A nanobody against a bacterial HIT domain-containing protein

The target, a HIT domain-containing protein from bacteria: MSEWFYEDEECWIAECESCSVPMVVWRQHDPDPPEEVRMRLHQLLAEVVEKHFTFEMRIDDNMRTIPTHYHAHARPKSGFYGHGTRRPTA

The starting binder, a nanobody of 125 residues: EVQLVESGGGVVQPGGSLRLSCAASGFTADYYVMYWYRQAAGIERELIASIDNGGGIRYVDSVKGRFTISRDNSENTMYLQMNSLRAEDTGLYYCAKFDFTRIPGGSPIDVRKYWGQGTLVTVSS

The two are predicted to dock like this:
Amino acid sequence: MSEWFYEDEECWIAECESCSVPMVVWRQHDPDPPEEVRMRLHQLLAEVVEKHFTFEMRIDDNMRTIPTHYHAHARPKSGFYGHGTRRPTA
Amino acid sequence: EVQLVESGGGVVQPGGSLRLSCAASGFTADYYVMYWYRQAAGIERELIASIDNGGGIRYVDSVKGRFTISRDNSENTMYLQMNSLRAEDTGLYYCAKFDFTRIPGGSPIDVRKYWGQGTLVTVSS
């Protein structure tokens, strides 16, 4: 089941159902955000990882499944570990 | 060169206040989400507050209502006003930012975290 980590008027961040890593999605119906927006989306995604996950991250914004909205995944830097490791709940 | 310098730490009694500063150079701080972290002895650094480039501000529950993050873009400086300090607030306080670098060929974006040297806060009777 996907977990919802963050949302505001510009974006939302939730667990990707197929790969269990956090993903940020821009709410505008546009695949190409202005640089300032893209930077904010990346930084919010990194913050979610810092709060909820323990892996060292890279960002993957290859948009294979939702070409109409900009989105990006935070993935572990090493593919050998496969899944993001959650921080224990308080 | 990216540089972050924390200052304003010190020794204070419980219930007291301190104001931390994070002076940034080598980048324009208001284009970035800026973070405060703290680290008590023997534990990993804890994110406590963030201020984003759209003006959004977020705190962890343990500091909400007591700490206030702000920035002065004309001075390229971020602040953390800490009120009602408690013994558990003792630790080394860092400001931080992330950099994101697209690798040629459409590879994933590399993520790097920058820290200052930290400023020590001691809350003790």

The site has two parts. A target helix presents M39, H42, Q43 and A46 alongside the acidic E47 and E50, and a neighboring strand offers M57 and I59. The binder's CDR1, CDR2 and framework meet the helix, while CDR3 spans helix and strand. Residues are numbered sequentially along each chain, without an antibody scheme. All structures here are computed, and every binding outcome is inferred from them rather than measured.

Each mutant is built on the current lead, initially the starting binder. For the binder carrying I109L, association with the target is predicted to be strongly disfavored. In CDR3, I109 rests against target I59, and their backbones share a hydrogen bond. With leucine, no reliable bound arrangement emerges. The two side chains have the same volume, so shape probably matters: isoleucine branches next to the backbone and favors the extended conformation used in strand pairing.

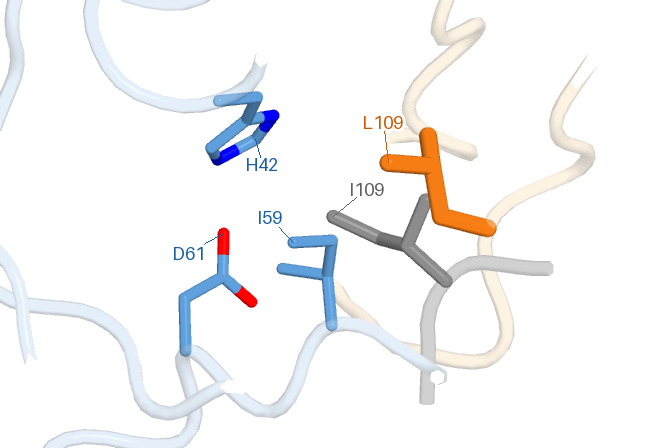
I109L beside target H42, I59 and D61, with the old side chain gray, the new one orange and target residues blue. Dashes in these pictures mark polar contacts in a single prediction; the text counts only contacts that most of the models share.

The F100S mutant is expected to be far less able to bind. The ring of F100, in CDR3, touches target H42, Q43 and A46 on the helix and I59 on the strand. Serine is small and polar, which plausibly explains why the binder can no longer be placed with confidence.

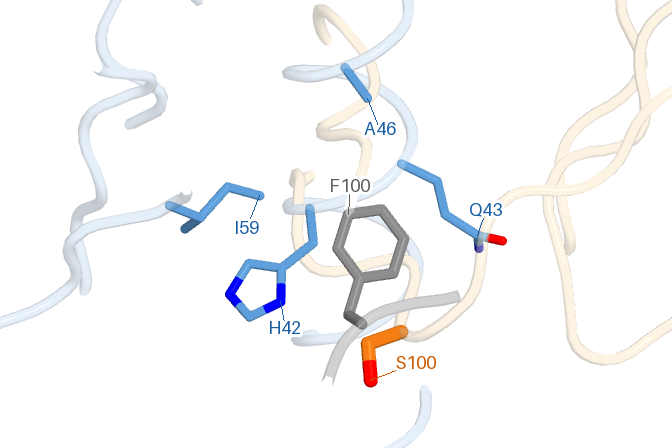
F100S on the earlier pose, with target H42, Q43, A46 and I59.

Were the binder to take on V111W, the predicted result would be a large loss of binding. In CDR3, V111 lies along target M57, R58 and I59, and a backbone hydrogen bond links it to target K77. The mutant yields no dependable complex, suggesting that a space suited to valine cannot hold an indole ring.

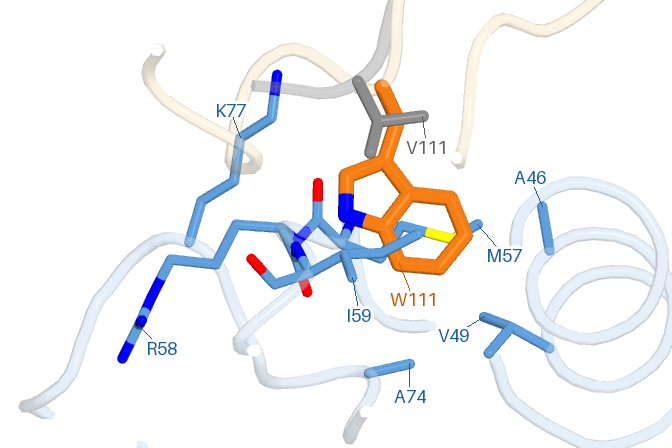
V111W on the earlier pose, with target A46, M57, I59 and K77.

Together, Y35L and P104S are predicted to make the binder more potent than the current lead. In CDR1, Y35 lies against target E47 and forms a hydrogen bond with the backbone of target Q43. Leucine gives up that bond but keeps the E47 contact, presumably along the nonpolar stem of the glutamate. Position 104, in CDR3, has no lasting contact before or after. The contacts do not explain the gain, and neither substitution can be credited alone. Both are carried forward.

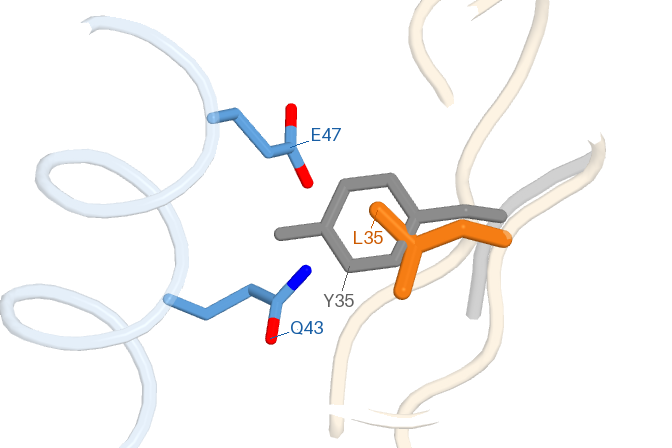
Y35L beside target Q43 and E47.

With V111P, the modelled association is strongly disfavored relative to the current lead. Valine here touches target M57 and I59 and retains the backbone bond with target K77, whereas the proline mutant has no trustworthy placement. Proline lacks an amide hydrogen and constrains the main chain, so it may distort the stretch of CDR3 that follows the strand.

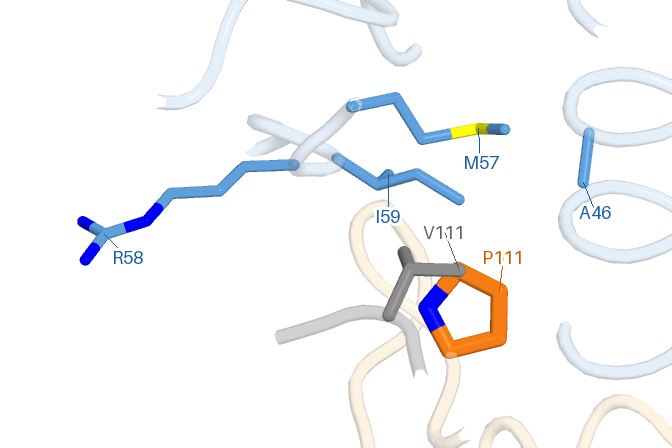
V111P on the earlier pose, with target A46, M57, R58 and I59.

The mutant combining S50Y and I109Y is computed to be much less able to bind. Before the change, S50 in CDR2 forms a hydrogen bond with target E47, and binder I109 pairs with target I59. Afterwards the binding mode is uncertain. Either added ring could crowd the interface, and their effects cannot be separated.

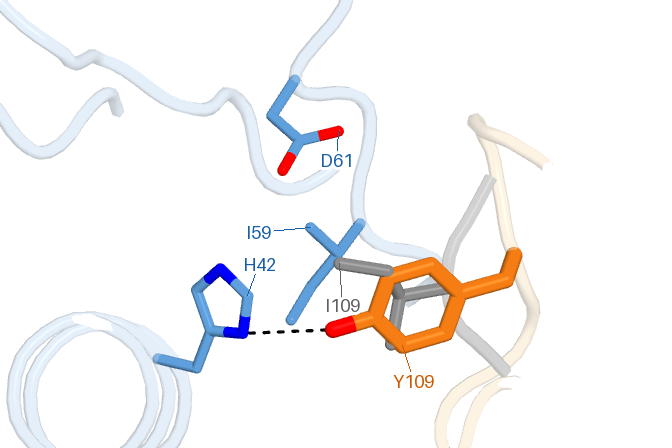
I109Y beside target H42, I59 and D61.

Introducing I109T would bring a large predicted loss of binding. The pairing with target I59 gives way to a poorly defined complex. Threonine branches as isoleucine does but is shorter and bears a hydroxyl, so branching alone seems insufficient.

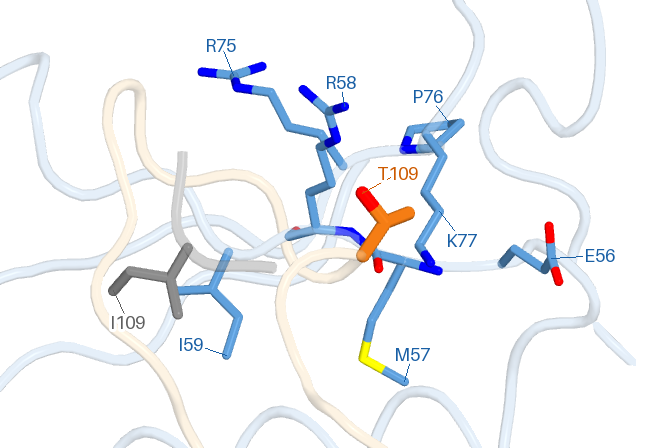
I109T on the earlier pose, with target M57, R58, I59 and K77.

F98S is expected to render the binder far less potent. In the current lead, F98 of CDR3 covers target Q43, A46 and E50 on successive turns of the helix. With serine, the models settle on no clear complex, probably because a short polar side chain leaves this surface uncovered.

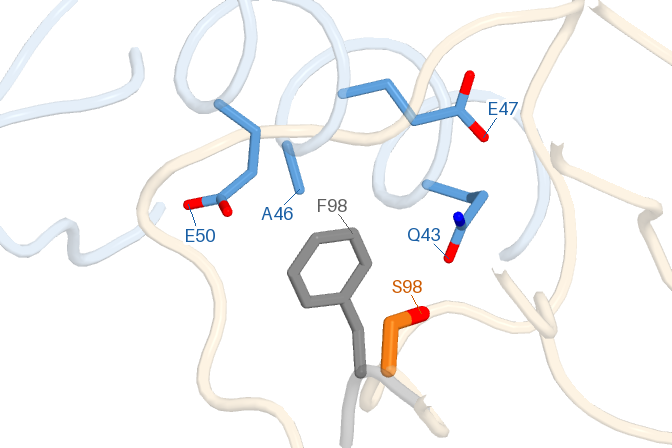
F98S on the earlier pose, with target Q43, A46, E47 and E50.

For the binder carrying L35Y and D99E, association is computed to be heavily disfavored. Binder L35 touches target E47, while D99 in CDR3 has no stable partner on the target. The mutant has no convincing bound structure. Since tyrosine at position 35 permits a defined complex in the starting binder, D99E may contribute, perhaps through loop shape, but the contacts do not settle this.

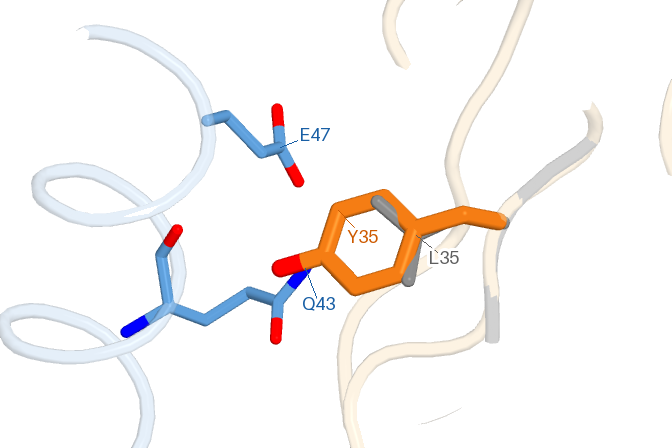
L35Y on the earlier pose, with target Q43 and E47.

The N53I mutant is predicted to be far less able to bind. In the current lead, N53 of CDR2 forms a hydrogen bond with the backbone of target E36. Isoleucine trades this for contact with target M39, and the binder shifts: its L35, D52 and R58 lose their packing against target E47, R40 and Y6, respectively. The new hydrophobic contact apparently cannot repay the wider disturbance.

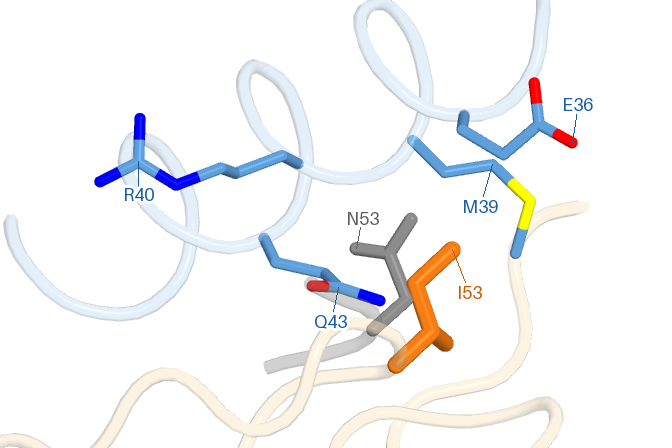
N53I beside target E36, M39, R40 and Q43.

Were the binder to take on G54F, the predicted result would be an improvement in binding. Glycine at this CDR2 position makes no persistent contact, whereas phenylalanine lies against target E36 and M39. Binder Y31 also gains contact with target M39 and a hydrogen bond to target H42, and framework R45 forms a salt bridge with target E50. In exchange, binder Y37 and S50 lose their hydrogen bonds to target E50 and E47, and binder E44 loses its salt bridge with target R87. Covering the methionine with aromatic rings probably outweighs these polar losses. G54F joins the current lead.

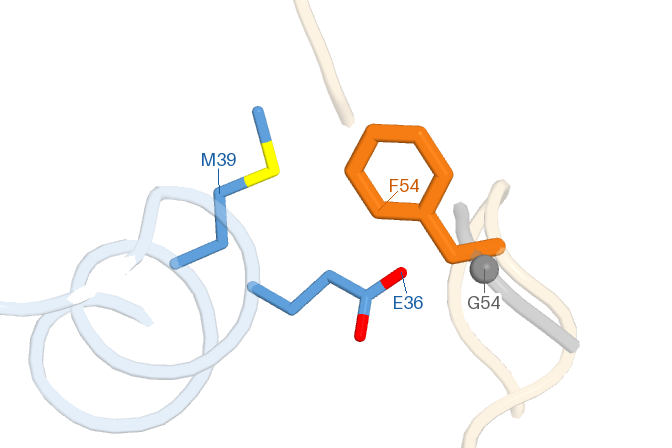
G54F beside target E36 and M39, with the old binder laid onto the new pose.

L35I with I109M is expected to render the binder less potent. Isoleucine 35 only grazes target E47, against which leucine sits well. Methionine 109 preserves the backbone bond with target I59, but its side chain meets target H42 instead. Binder Y31 swaps its bond to target H42 for bonds to Q43 and the backbone of M39, and binder S107 loses its bond to the backbone of target D61. Altered packing at either substituted position could be responsible.

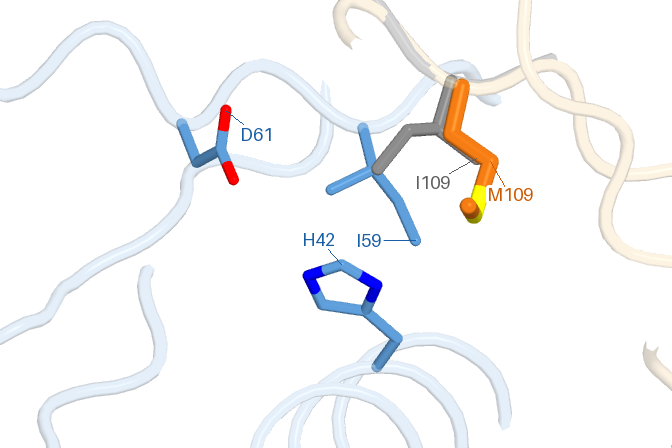
I109M beside target H42, I59 and D61.

For the binder carrying I109A, the modelled association is disfavored relative to the current lead. Alanine keeps the backbone bond with target I59 but loses the side-chain contact, which suggests that the packing has value of its own. Elsewhere, binder F54 leaves target M39, and binder R102 moves its salt bridge from target E35 to D61.

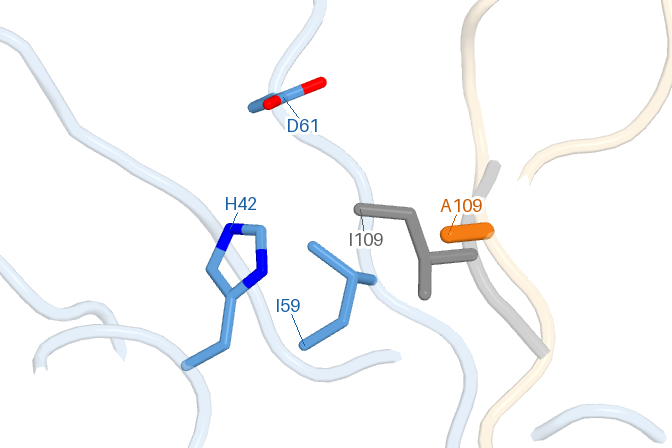
I109A beside target H42, I59 and D61.

F100S, now made in the lead containing F54, is computed to leave the binder much less able to bind. The ring that touches target H42, Q43, A46 and I59 is removed, and again no reliable complex forms. The added packing around target M39 apparently cannot replace this bridge between helix and strand.

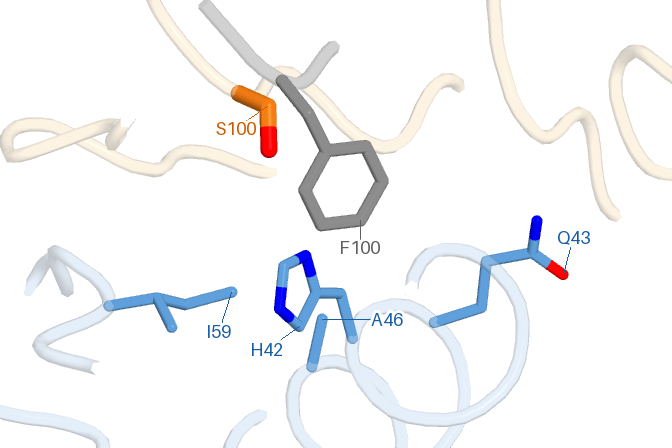
F100S on the earlier pose, with target H42, Q43, A46 and I59.

Taking on L35H would bring a predicted loss of binding. Histidine keeps the contact with target E47 and adds packing and a hydrogen bond with target Q43. The earlier polar contacts of binder Y37, E44 and S50 return, but binder Y31 parts from target M39 and H42, and the bridge from binder R45 to target E50 breaks. The local bond may draw the interface back toward its earlier, less favored arrangement.

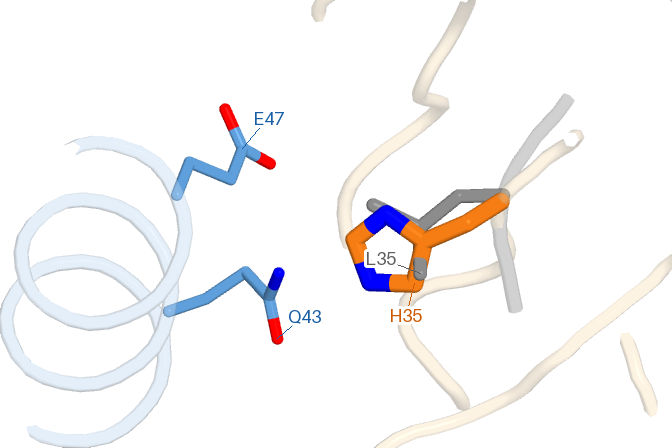
L35H beside target Q43 and E47.

F98L and F100M together are expected to make the binder far less potent. Binder F98 lies against target A46, E47 and E50, and binder F100 against target H42, Q43, A46 and I59. Although both replacements are hydrophobic, the mutant's placement is uncertain. The size or flatness of a ring probably matters at one or both positions.

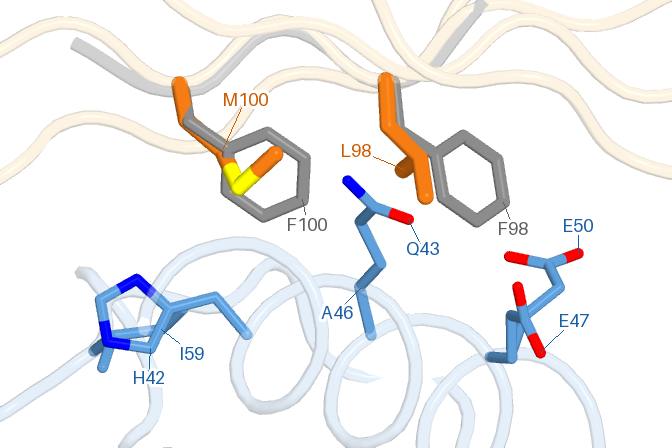
F98L and F100M on the earlier pose, with target H42, Q43, A46, E47, E50 and I59.

With F54K and K113F, association is predicted to be disfavored relative to the current lead. Lysine 54 retains none of the ring's contacts with target E36 and M39. In CDR3, K113 touches target A46 and E50, forming a hydrogen bond with the backbone of the first and a salt bridge with the second, whereas phenylalanine merely rests against E50. Each substitution removes a plausible source of stability, so the loss cannot be assigned to one.

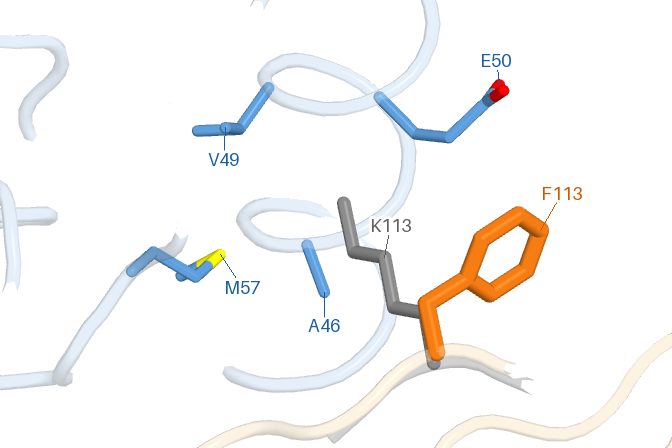
K113F beside target A46, V49, E50 and M57.

The mutant combining Y31L and V111F is computed to be far less able to bind. In CDR1, leucine 31 loses both the packing against target M39 and the hydrogen bond to target H42. Phenylalanine 111 touches target A46 and M57 and keeps the bond to K77, but gives up valine's contact with I59 and its backbone pairing with M57. The ring may push CDR3 off the strand, though losing the tyrosine could matter as much.

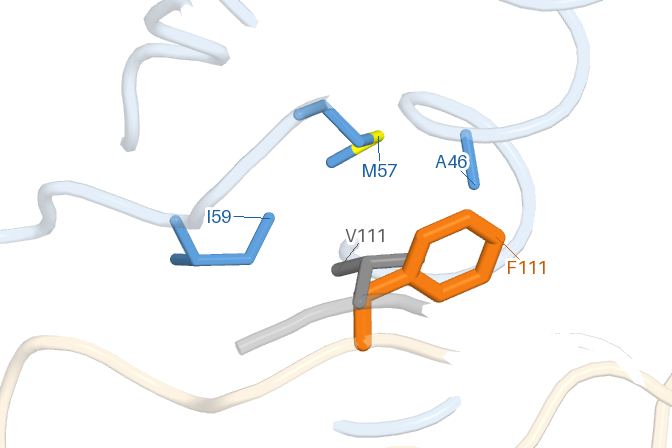
V111F beside target A46, M57 and I59.

The best design overall carries Y35L, G54F and P104S. It is predicted to bind far better than the starting binder, and its interface is modelled with confidence.

Its sequence: EVQLVESGGGVVQPGGSLRLSCAASGFTADYYVMLWYRQAAGIERELIASIDNFGGIRYVDSVKGRFTISRDNSENTMYLQMNSLRAEDTGLYYCAKFDFTRISGGSPIDVRKYWGQGTLVTVSS

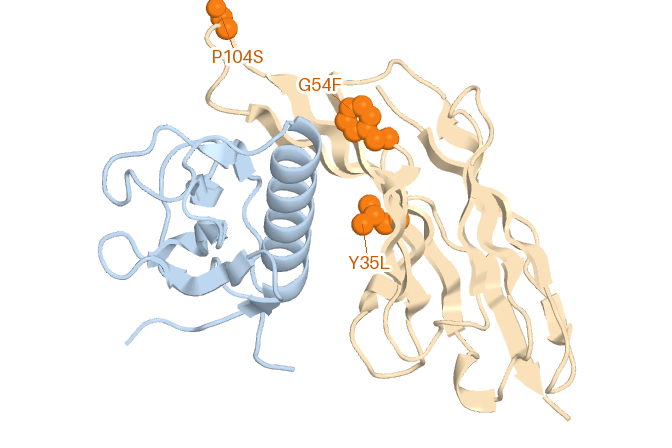
The final complex, with the target pale blue, the binder pale orange and the side chains changed by Y35L, G54F and P104S as orange spheres.

The predictions favor a binder whose CDR3 holds helix and strand together. Aromatic rings at binder positions 98 and 100 cover the helix around target A46, with F100 reaching across to target I59. Branched, nonpolar I109 and V111 lie along the strand and pair with the backbone of target I59 and M57. Toward the start of the helix, the models favor a ring at binder position 54, which joins Y31 over target M39. The preferred design also places leucine 35 against target E47, although that substitution is never isolated from P104S, and meets the acidic E47 and E50 with binder R58, R45 and K113.

The predictions disfavor serine in place of either CDR3 ring, tryptophan or proline at position 111, and every tested replacement of I109, even leucine. They also caution against a new local contact, such as that of histidine 35 or isoleucine 53, when it comes at the cost of packing elsewhere on the helix.